Q: The target is the antitoxin SocA-like Panacea domain-containing protein from a marine sediment metagenome: MILEKLKNMIIYLIKRLDGVLSVKLNKLLWYCDFLHFKETSVSITGTQYVRLKYGPVPDNYERITSIMQPELLDEDEIEFDTERGIVGAQFTALVEPDKSLFSEKEMEVMNFIADTFRNYTSTEIKNKSHQETAYKKCEDGDIMSYEYAKDLSLSLIA

The starting minibinder is: MPRRKLTPDQLKRKKAMRRLLKLAAFAQGGYLINEAKTLAKKFRRAMENEDRETARAVIDQIRATFDVDLPETREALALAESLYREIR

This is the structural model for those sequences.
């Protein structure tokens, strides 16, 4: 149940953005769950997030995205910085999300987050996540507390 | 300077190899996940540069690092060997 909802949120966001870098995707997932919790006192997926050096990441993210391949996701290595040879992973979704897993509110949150960050670089969304209270109130390696979702800088306006 | 691009079929096999190494890493407790990603990247670079020596070294490192009795490791090695044979 939790894993199925998270997989479909991953697919939903990738489809809505027509592809997304992995490092950006994991921040989008975090913002979706925390914003929904801010608005409703429950997360969308029930996912635990870990604070890592480059921002919040779903627990077991690499494992989850690996088991979704090759049937649900395609992962392509793309070069960001030709001079430095820096490569990132970009995901494309190969199936449509099962939208029946989500309430109207949950889809509203996912749409809002995807649209808000559509034109952000991975660095820009990382930097924004570092300014959030939920990030500041823990240390690298910690599970991030949902109690600080109320302080998220974004609000879903009815 | 442009590097040689992999054909679509070569890229598909390289992606499968990378995924299988990550799964092998998880079967061994997960501490090798970054090594799996690094070796897959080095192998792709070696193919793009037509660097047979580095490609062979990566295959040897996979054998030395991952449990060769795992199906994922064996299949990743088979894919790597098939790609290696296509380096000029």
């Amino acid at each position: 149940m939790i894993l199925e909802k998270l997989k479909n949120m991953i697919i939903y966001l990738i489809k809505r953005l027509d592809g997304v870098l992995s490092v950006k995707l994991n921040k989008l997932l975090w913002y979706c769950d925390f914003l929904h919790f801010k608005e409703t006192s429950v997360s969308i997926t029930g996912t635990q997030y870990v604070r890592l050096k480059y921002g919040p990441v779903p627990d077991n993210y690499e494992r989850i995205t690996s088991i979704m391949q090759p049937e649900l996701l395609d992962e392509d290595e793309i070069e960001f910085d030709t001079e430095r040879g820096i490569v990132g992973a970009q995901f494309t979704a190969l199936v449509e999300p099962d939208k029946s897993l989500f309430s109207e509110k949950e889809m509203e949150v996912m749409n809002f987050i995807a649209d808000t960050f559509r034109n952000y670089t991975s660095t820009e969304i990382k930097n924004k996540s570092h300014q959030e209270t939920a990030y500041k109130k823990c240390e690298d390696g910690d599970i991030m507390s949902y109690e600080y979702a109320k302080d998220l800088s974004l609000s879903l306006i009815a | 300077m442009p590097r040689r691009k992999l054909t679509p079929d070569q890229l598909k096999r390289k992606k499968a190899m990378r995924r299988l190494l990550k799964l092998a890493a998880f079967a061994q407790g997960g501490y090798l996940i970054n090594e799996a990603k690094t070796l897959a990247k080095k192998f792709r670079r070696a193919m793009e540069n037509e660097d047979r020596e580095t490609a062979r070294a990566v295959i040897d490192q996979i054998r030395a690092t991952f449990d060769v009795d795992l199906p994922e490791t064996r299949e990743a090695l088979a894919l790597a060997e098939s790609l290696y044979r296509e380096i000029r």

Where do they meet?

A: The site is largely acidic. A target helix presents Glu62, Arg63 and Ser66, with Asn60 and Gln69 in flanking loops, while strands supply Asp74, Glu75, Asp76, Glu77, Glu79 and Val87. The binder faces it with two helices rich in lysine and arginine. Every structure and binding effect here is a computer prediction rather than a measurement.

Q: Each round alters the parent sequence, the best design so far. What does N34D do?

A: The binder's Asn34, in helix 2, has no lasting contact with the target. By the model, the chance of binding is about unchanged, and the parent stays. The variant has no reliable placement on the target, so its contacts cannot be read.

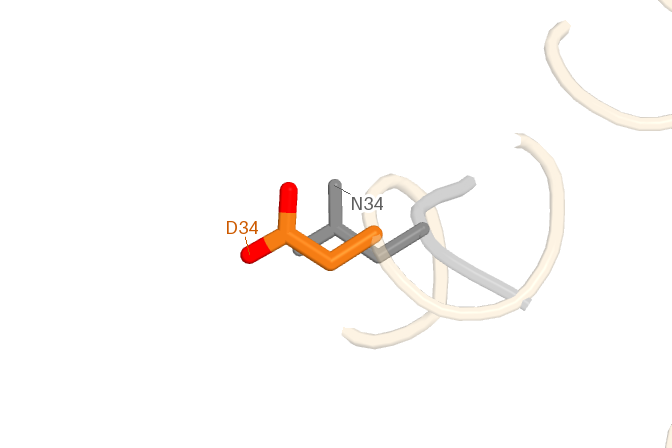
N34D, with the old side chain gray and the new one orange; target residues, blue in these close-ups, are too distant to appear. In every panel, a dashed line is a polar contact in that particular model; the description keeps to bonds found in a majority of the models.

Q: And R19K, in helix 1?

A: The binder's Arg19 hydrogen-bonds to the backbone of target Gln69 and rests against Gln69 and Pro70. The variant is less likely to bind, by the model, and its position is uncertain. Lysine keeps the charge, so arginine's broad, hydrogen-bonding tip may be what matters.

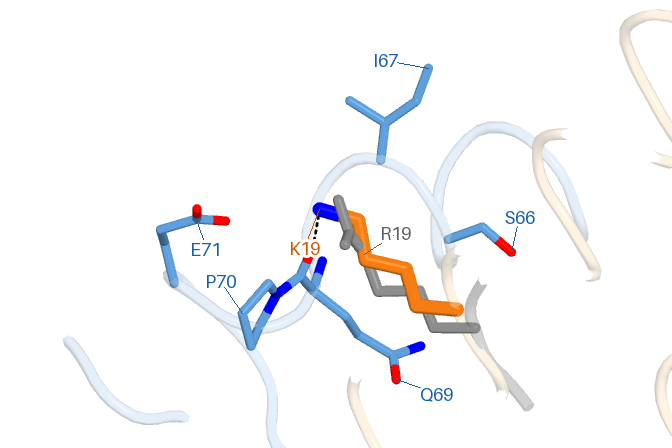
R19K near target Ser66, Gln69 and Pro70.

Q: What about R19Y together with K15R?

A: Besides Arg19, this replaces the binder's Lys15, which forms a salt bridge with target Asp74 and lies against Asp76. The model rates binding less likely and finds no dependable arrangement. Losing Arg19 may again be responsible, but the two effects cannot be separated.

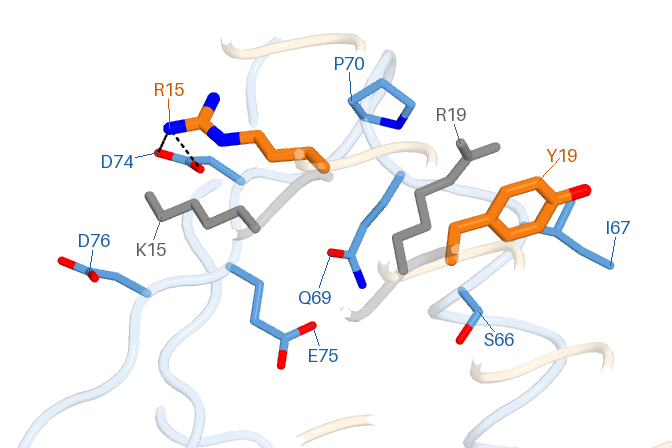
K15R and R19Y near target Gln69, Pro70, Asp74 and Asp76.

Q: How do K22A and R45Q fare?

A: Lys22, in binder helix 1, bridges target Glu62 and Glu75 and hydrogen-bonds to Ser66. Arg45, in helix 2, only grazes target Glu79, Gly85 and Val87. Predicted binding becomes less likely, with no trustworthy placement. Alanine cannot form those salt bridges, though R45Q may contribute too.

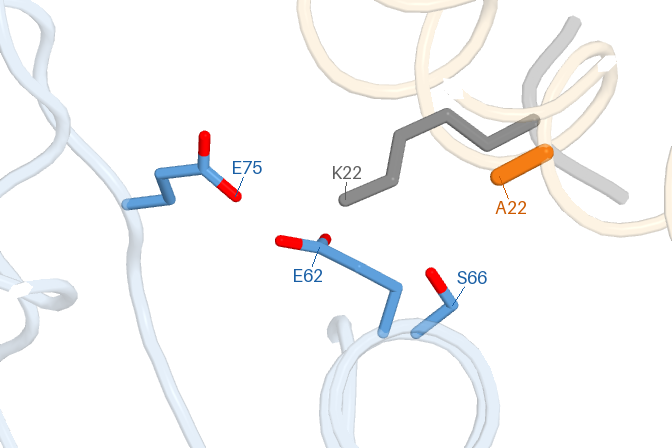
K22A near target Glu62, Ser66 and Glu75.

Q: And K22T alone?

A: This removes the same lysine from between the target's two glutamates. It too is less likely to bind, by the model. The new contacts are uncertain, but a short, neutral threonine probably lacks the reach and charge this spot needs.

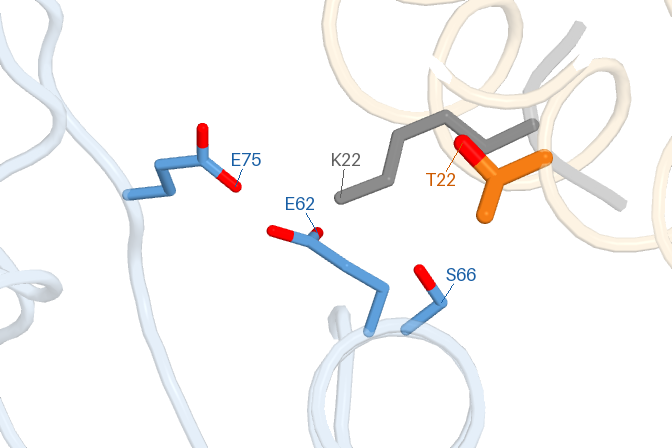
K22T near target Glu62, Ser66 and Glu75.

Q: What does L20N do?

A: Leu20, in binder helix 1, makes no regular target contact. By the model, this design is more likely to bind, and it becomes the parent. Asn20 makes none either. Elsewhere, the binder's Lys15 gains a hydrogen bond to the Glu75 backbone and Lys22 settles against Glu62, while Arg18 loses its salt bridge to Glu77. The effect seems indirect, and the contacts do not explain it.

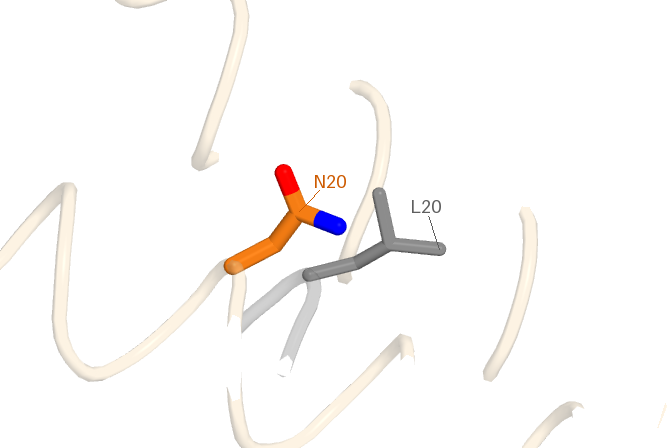
L20N, with no target residue close enough to show.

Q: What about F26Y?

A: In this parent, Phe26 of helix 1 leans on target Arg63. The model finds binding about as likely as before, so the replacement is not kept. Tyr26 touches Glu62 as well, the binder's Arg18 regains Glu77, and Lys22 hydrogen-bonds to Ser66. Either ring seems to suit this patch.

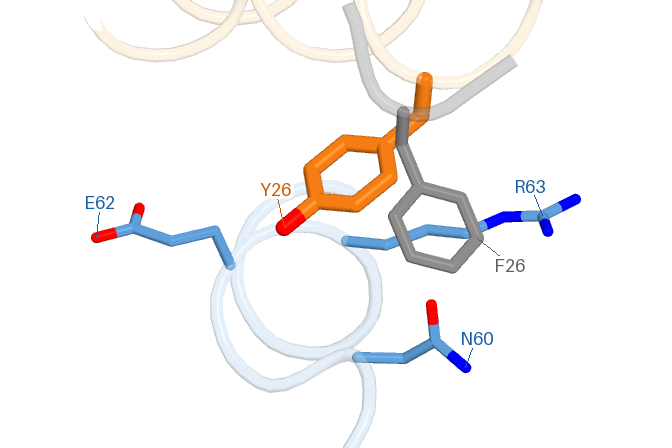
F26Y near target Asn60, Glu62 and Arg63.

Q: And K22R?

A: The binder's Lys22 now lies against target Glu62 and forms a salt bridge with it. The predicted chance of binding holds level, and the parent stays. Arg22 pairs with Glu75 instead, Arg18 trades its salt bridge there for packing and a backbone hydrogen bond, and Arg19 and Leu23 stop packing against Ser66. Unlike alanine or threonine, either long, positive side chain apparently serves.

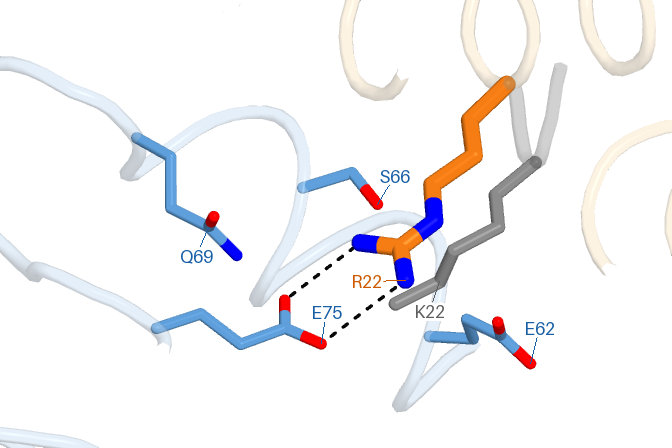
K22R near target Glu62, Ser66, Gln69 and Glu75.

Q: What happens with K41Y?

A: Lys41, in binder helix 2, only brushes target Glu77 and Val87. The variant is far more likely to bind, by the model, and takes over as parent. Tyr41 lies across Glu77, Glu79 and Val87, hydrogen-bonds to Glu79, and makes a backbone hydrogen bond with Glu77. The binder's Arg3 also bridges to Glu79, Lys15 swaps its Glu75 bond for packing against Asp76, and Arg18 rests on Glu77. The ring probably covers strand surface that lysine leaves bare, while its hydroxyl suits the nearby acid.

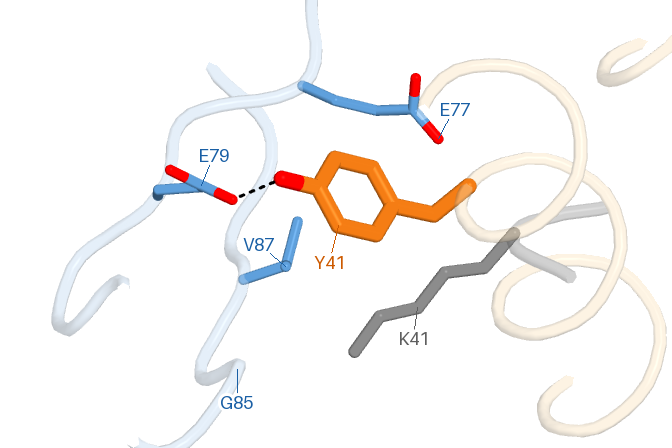
K41Y near target Glu77, Glu79, Gly85 and Val87.

Q: And K37N, in the same helix?

A: The binder's Lys37 forms a salt bridge with target Glu62. The model makes the variant less likely to bind. Asn37 hardly reaches Glu62 or Glu77, presumably being too short, and has no charge to replace the bridge.

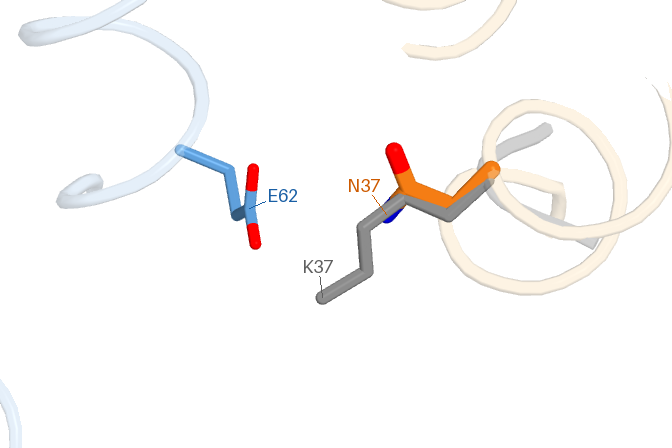
K37N near target Glu62.

Q: What does K14N do?

A: Lys14, in binder helix 1, pairs with target Glu77. Binding is less likely, by the model. Asn14 makes only glancing contact, Lys15 comes off Asp76, and Tyr41 loses its backbone bond with Glu77. The shorter side chain probably cannot engage that glutamate well.

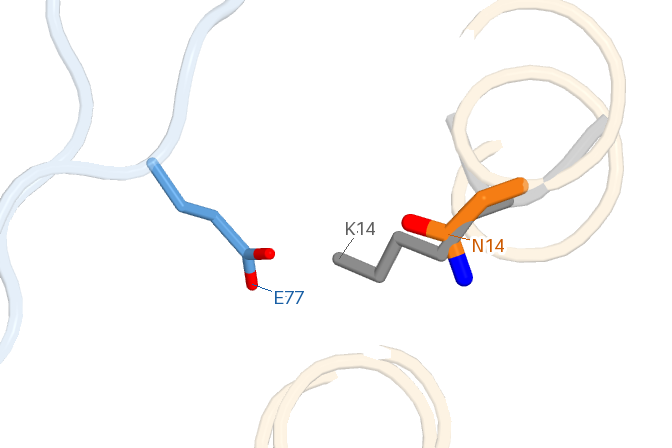
K14N near target Glu77.

Q: How about L11R with R19Y?

A: The binder's Leu11 skims target Asp76, while Arg19 now hydrogen-bonds to the backbones of Ser66 and Gln69 and lies against Gln69. The pair leaves the design far less likely to bind, by the model, with no reliable placement. That fits a need for Arg19, though the share due to L11R is unknown.

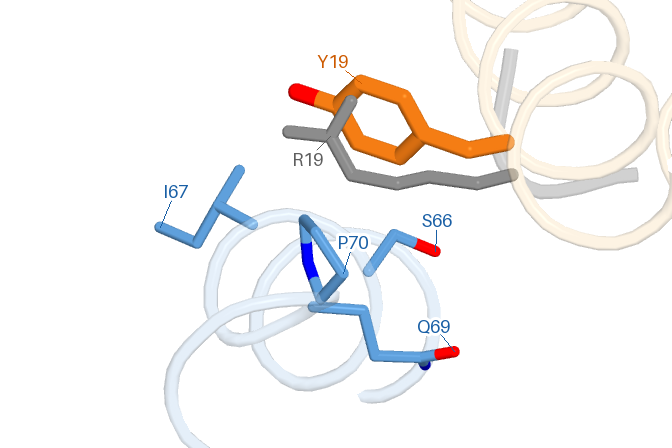
R19Y near target Ser66, Gln69 and Pro70.

Q: And K14Y with F26Y?

A: The binder's Lys14 bridges to target Glu77, and Phe26 sits against Glu62 and Arg63. Together the replacements make binding more likely in the model, and both enter the parent. Tyr14 packs against Glu77 and hydrogen-bonds to it, while Tyr26 adds Asn60. Lys15 and Arg18 now bond to the Glu75 backbone, although Lys15's packing on Asp76, Arg18's bridge to Glu75 and Tyr41's backbone bond are lost. F26Y alone changes little in an earlier parent, which hints at Tyr14's coverage of Glu77, but K14Y is never tested alone.

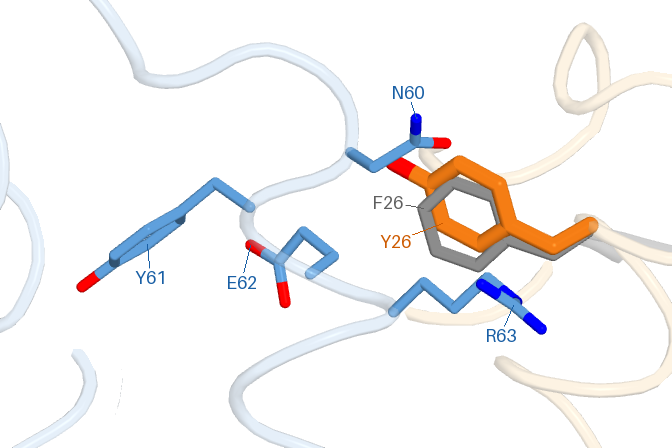
F26Y near target Asn60, Tyr61, Glu62 and Arg63.

Q: What about Y41H with R44H?

A: In binder helix 2, Tyr41 covers target Glu77, Glu79 and Val87 and hydrogen-bonds to Glu79, while Arg44 bridges Asp76 and Glu77. By the model, binding is about equally likely, so the parent stands. His41 packs against Glu79 and Val87 and hydrogen-bonds to both glutamates. His44 bonds to Glu77, and Lys15 picks up a bridge to Asp76. Another polar ring seems workable at 41, and Lys15 may compensate for the lost arginine.

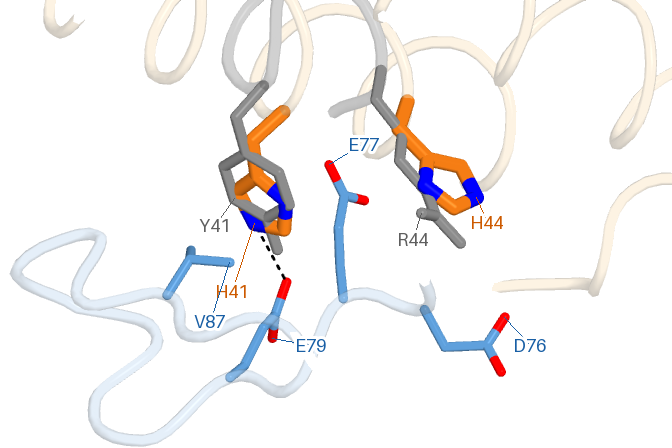
Y41H and R44H near target Asp76, Glu77, Glu79 and Val87.

Q: And R19F with Y26E?

A: The binder's Arg19 packs against target Ser66 and Gln69 and bonds to their backbones, and Tyr26 spans Asn60, Glu62 and Arg63. The model judges this variant far less likely to bind. Phe19 touches only Ser66 and Glu26 only Arg63, while Leu23 leaves Ser66 and Lys37 stops packing against Glu62. Phenylalanine cannot supply arginine's hydrogen bonds, and glutamate puts negative charge near Glu62, so either or both could be responsible.

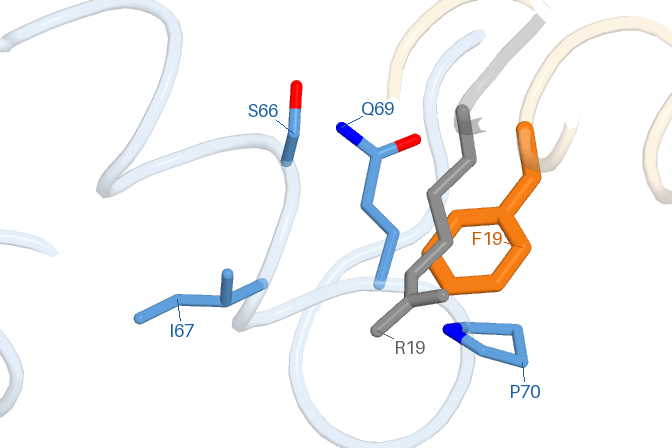
R19F near target Ser66, Gln69 and Pro70.

Q: What do P2R and Y14R do?

A: Pro2, in the binder's opening loop, has no stable target contact, while Tyr14 packs against and hydrogen-bonds to target Glu77. With both replaced, the design is far less likely to bind, by the model. Arg2 also stays clear of the target, and Arg14 bridges to Glu77. Lys15 and Arg18 lose their bonds to the Glu75 backbone, although Arg18 gains a salt bridge there. A charge pair may be a poor substitute for the ring, but P2R cannot be excluded.

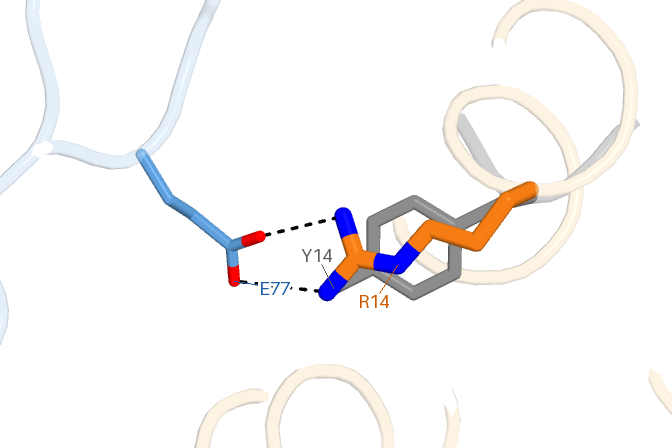
Y14R near target Glu77.

Q: Which design is best overall?

A: The one carrying K14Y, L20N, F26Y and K41Y. By the model, it is far more likely to bind than the start, and its interface is confidently predicted. Its sequence is: MPRRKLTPDQLKRYKAMRRNLKLAAYAQGGYLINEAKTLAYKFRRAMENEDRETARAVIDQIRATFDVDLPETREALALAESLYREIR

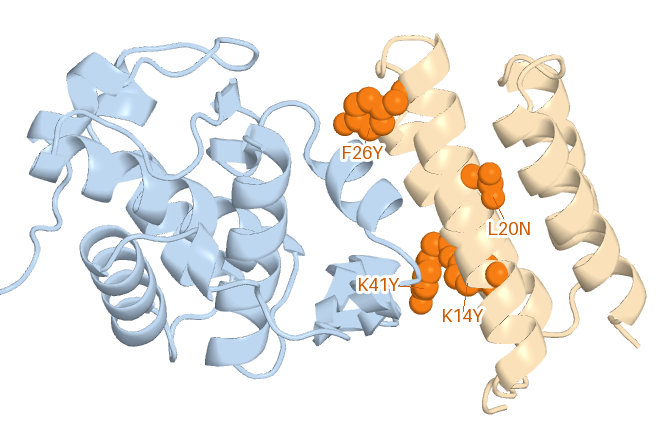
The final complex, with the target pale blue, the binder pale orange and side chains that differ from the start as orange spheres.

Q: What does this target want from a binder?

A: The predictions favor long, positive side chains combined with polar rings. Binder position 19 prefers arginine, which bonds to the target's Ser66 and Gln69 backbones. Lysine or arginine at 22 and lysine at 37 serve Glu62 and Glu75. Arg3, Lys15, Arg18, Arg44 and Arg45 also pair with the acidic strands, though none is tested alone.

The best-supported ring is tyrosine at 41, over target Glu77, Glu79 and Val87, with histidine tolerated alongside His44. Tyrosine at 14 probably helps against Glu77, and either phenylalanine or tyrosine suits 26. Asparagine is favored over leucine at 20, for unclear reasons.

The predictions argue against replacing Arg19, even with lysine, and against short, neutral side chains at 14, 22 or 37. On evidence from paired replacements only, they also disfavor glutamate at 26 and arginine at 14. Positive charge alone does not appear to be enough, even on this acidic surface.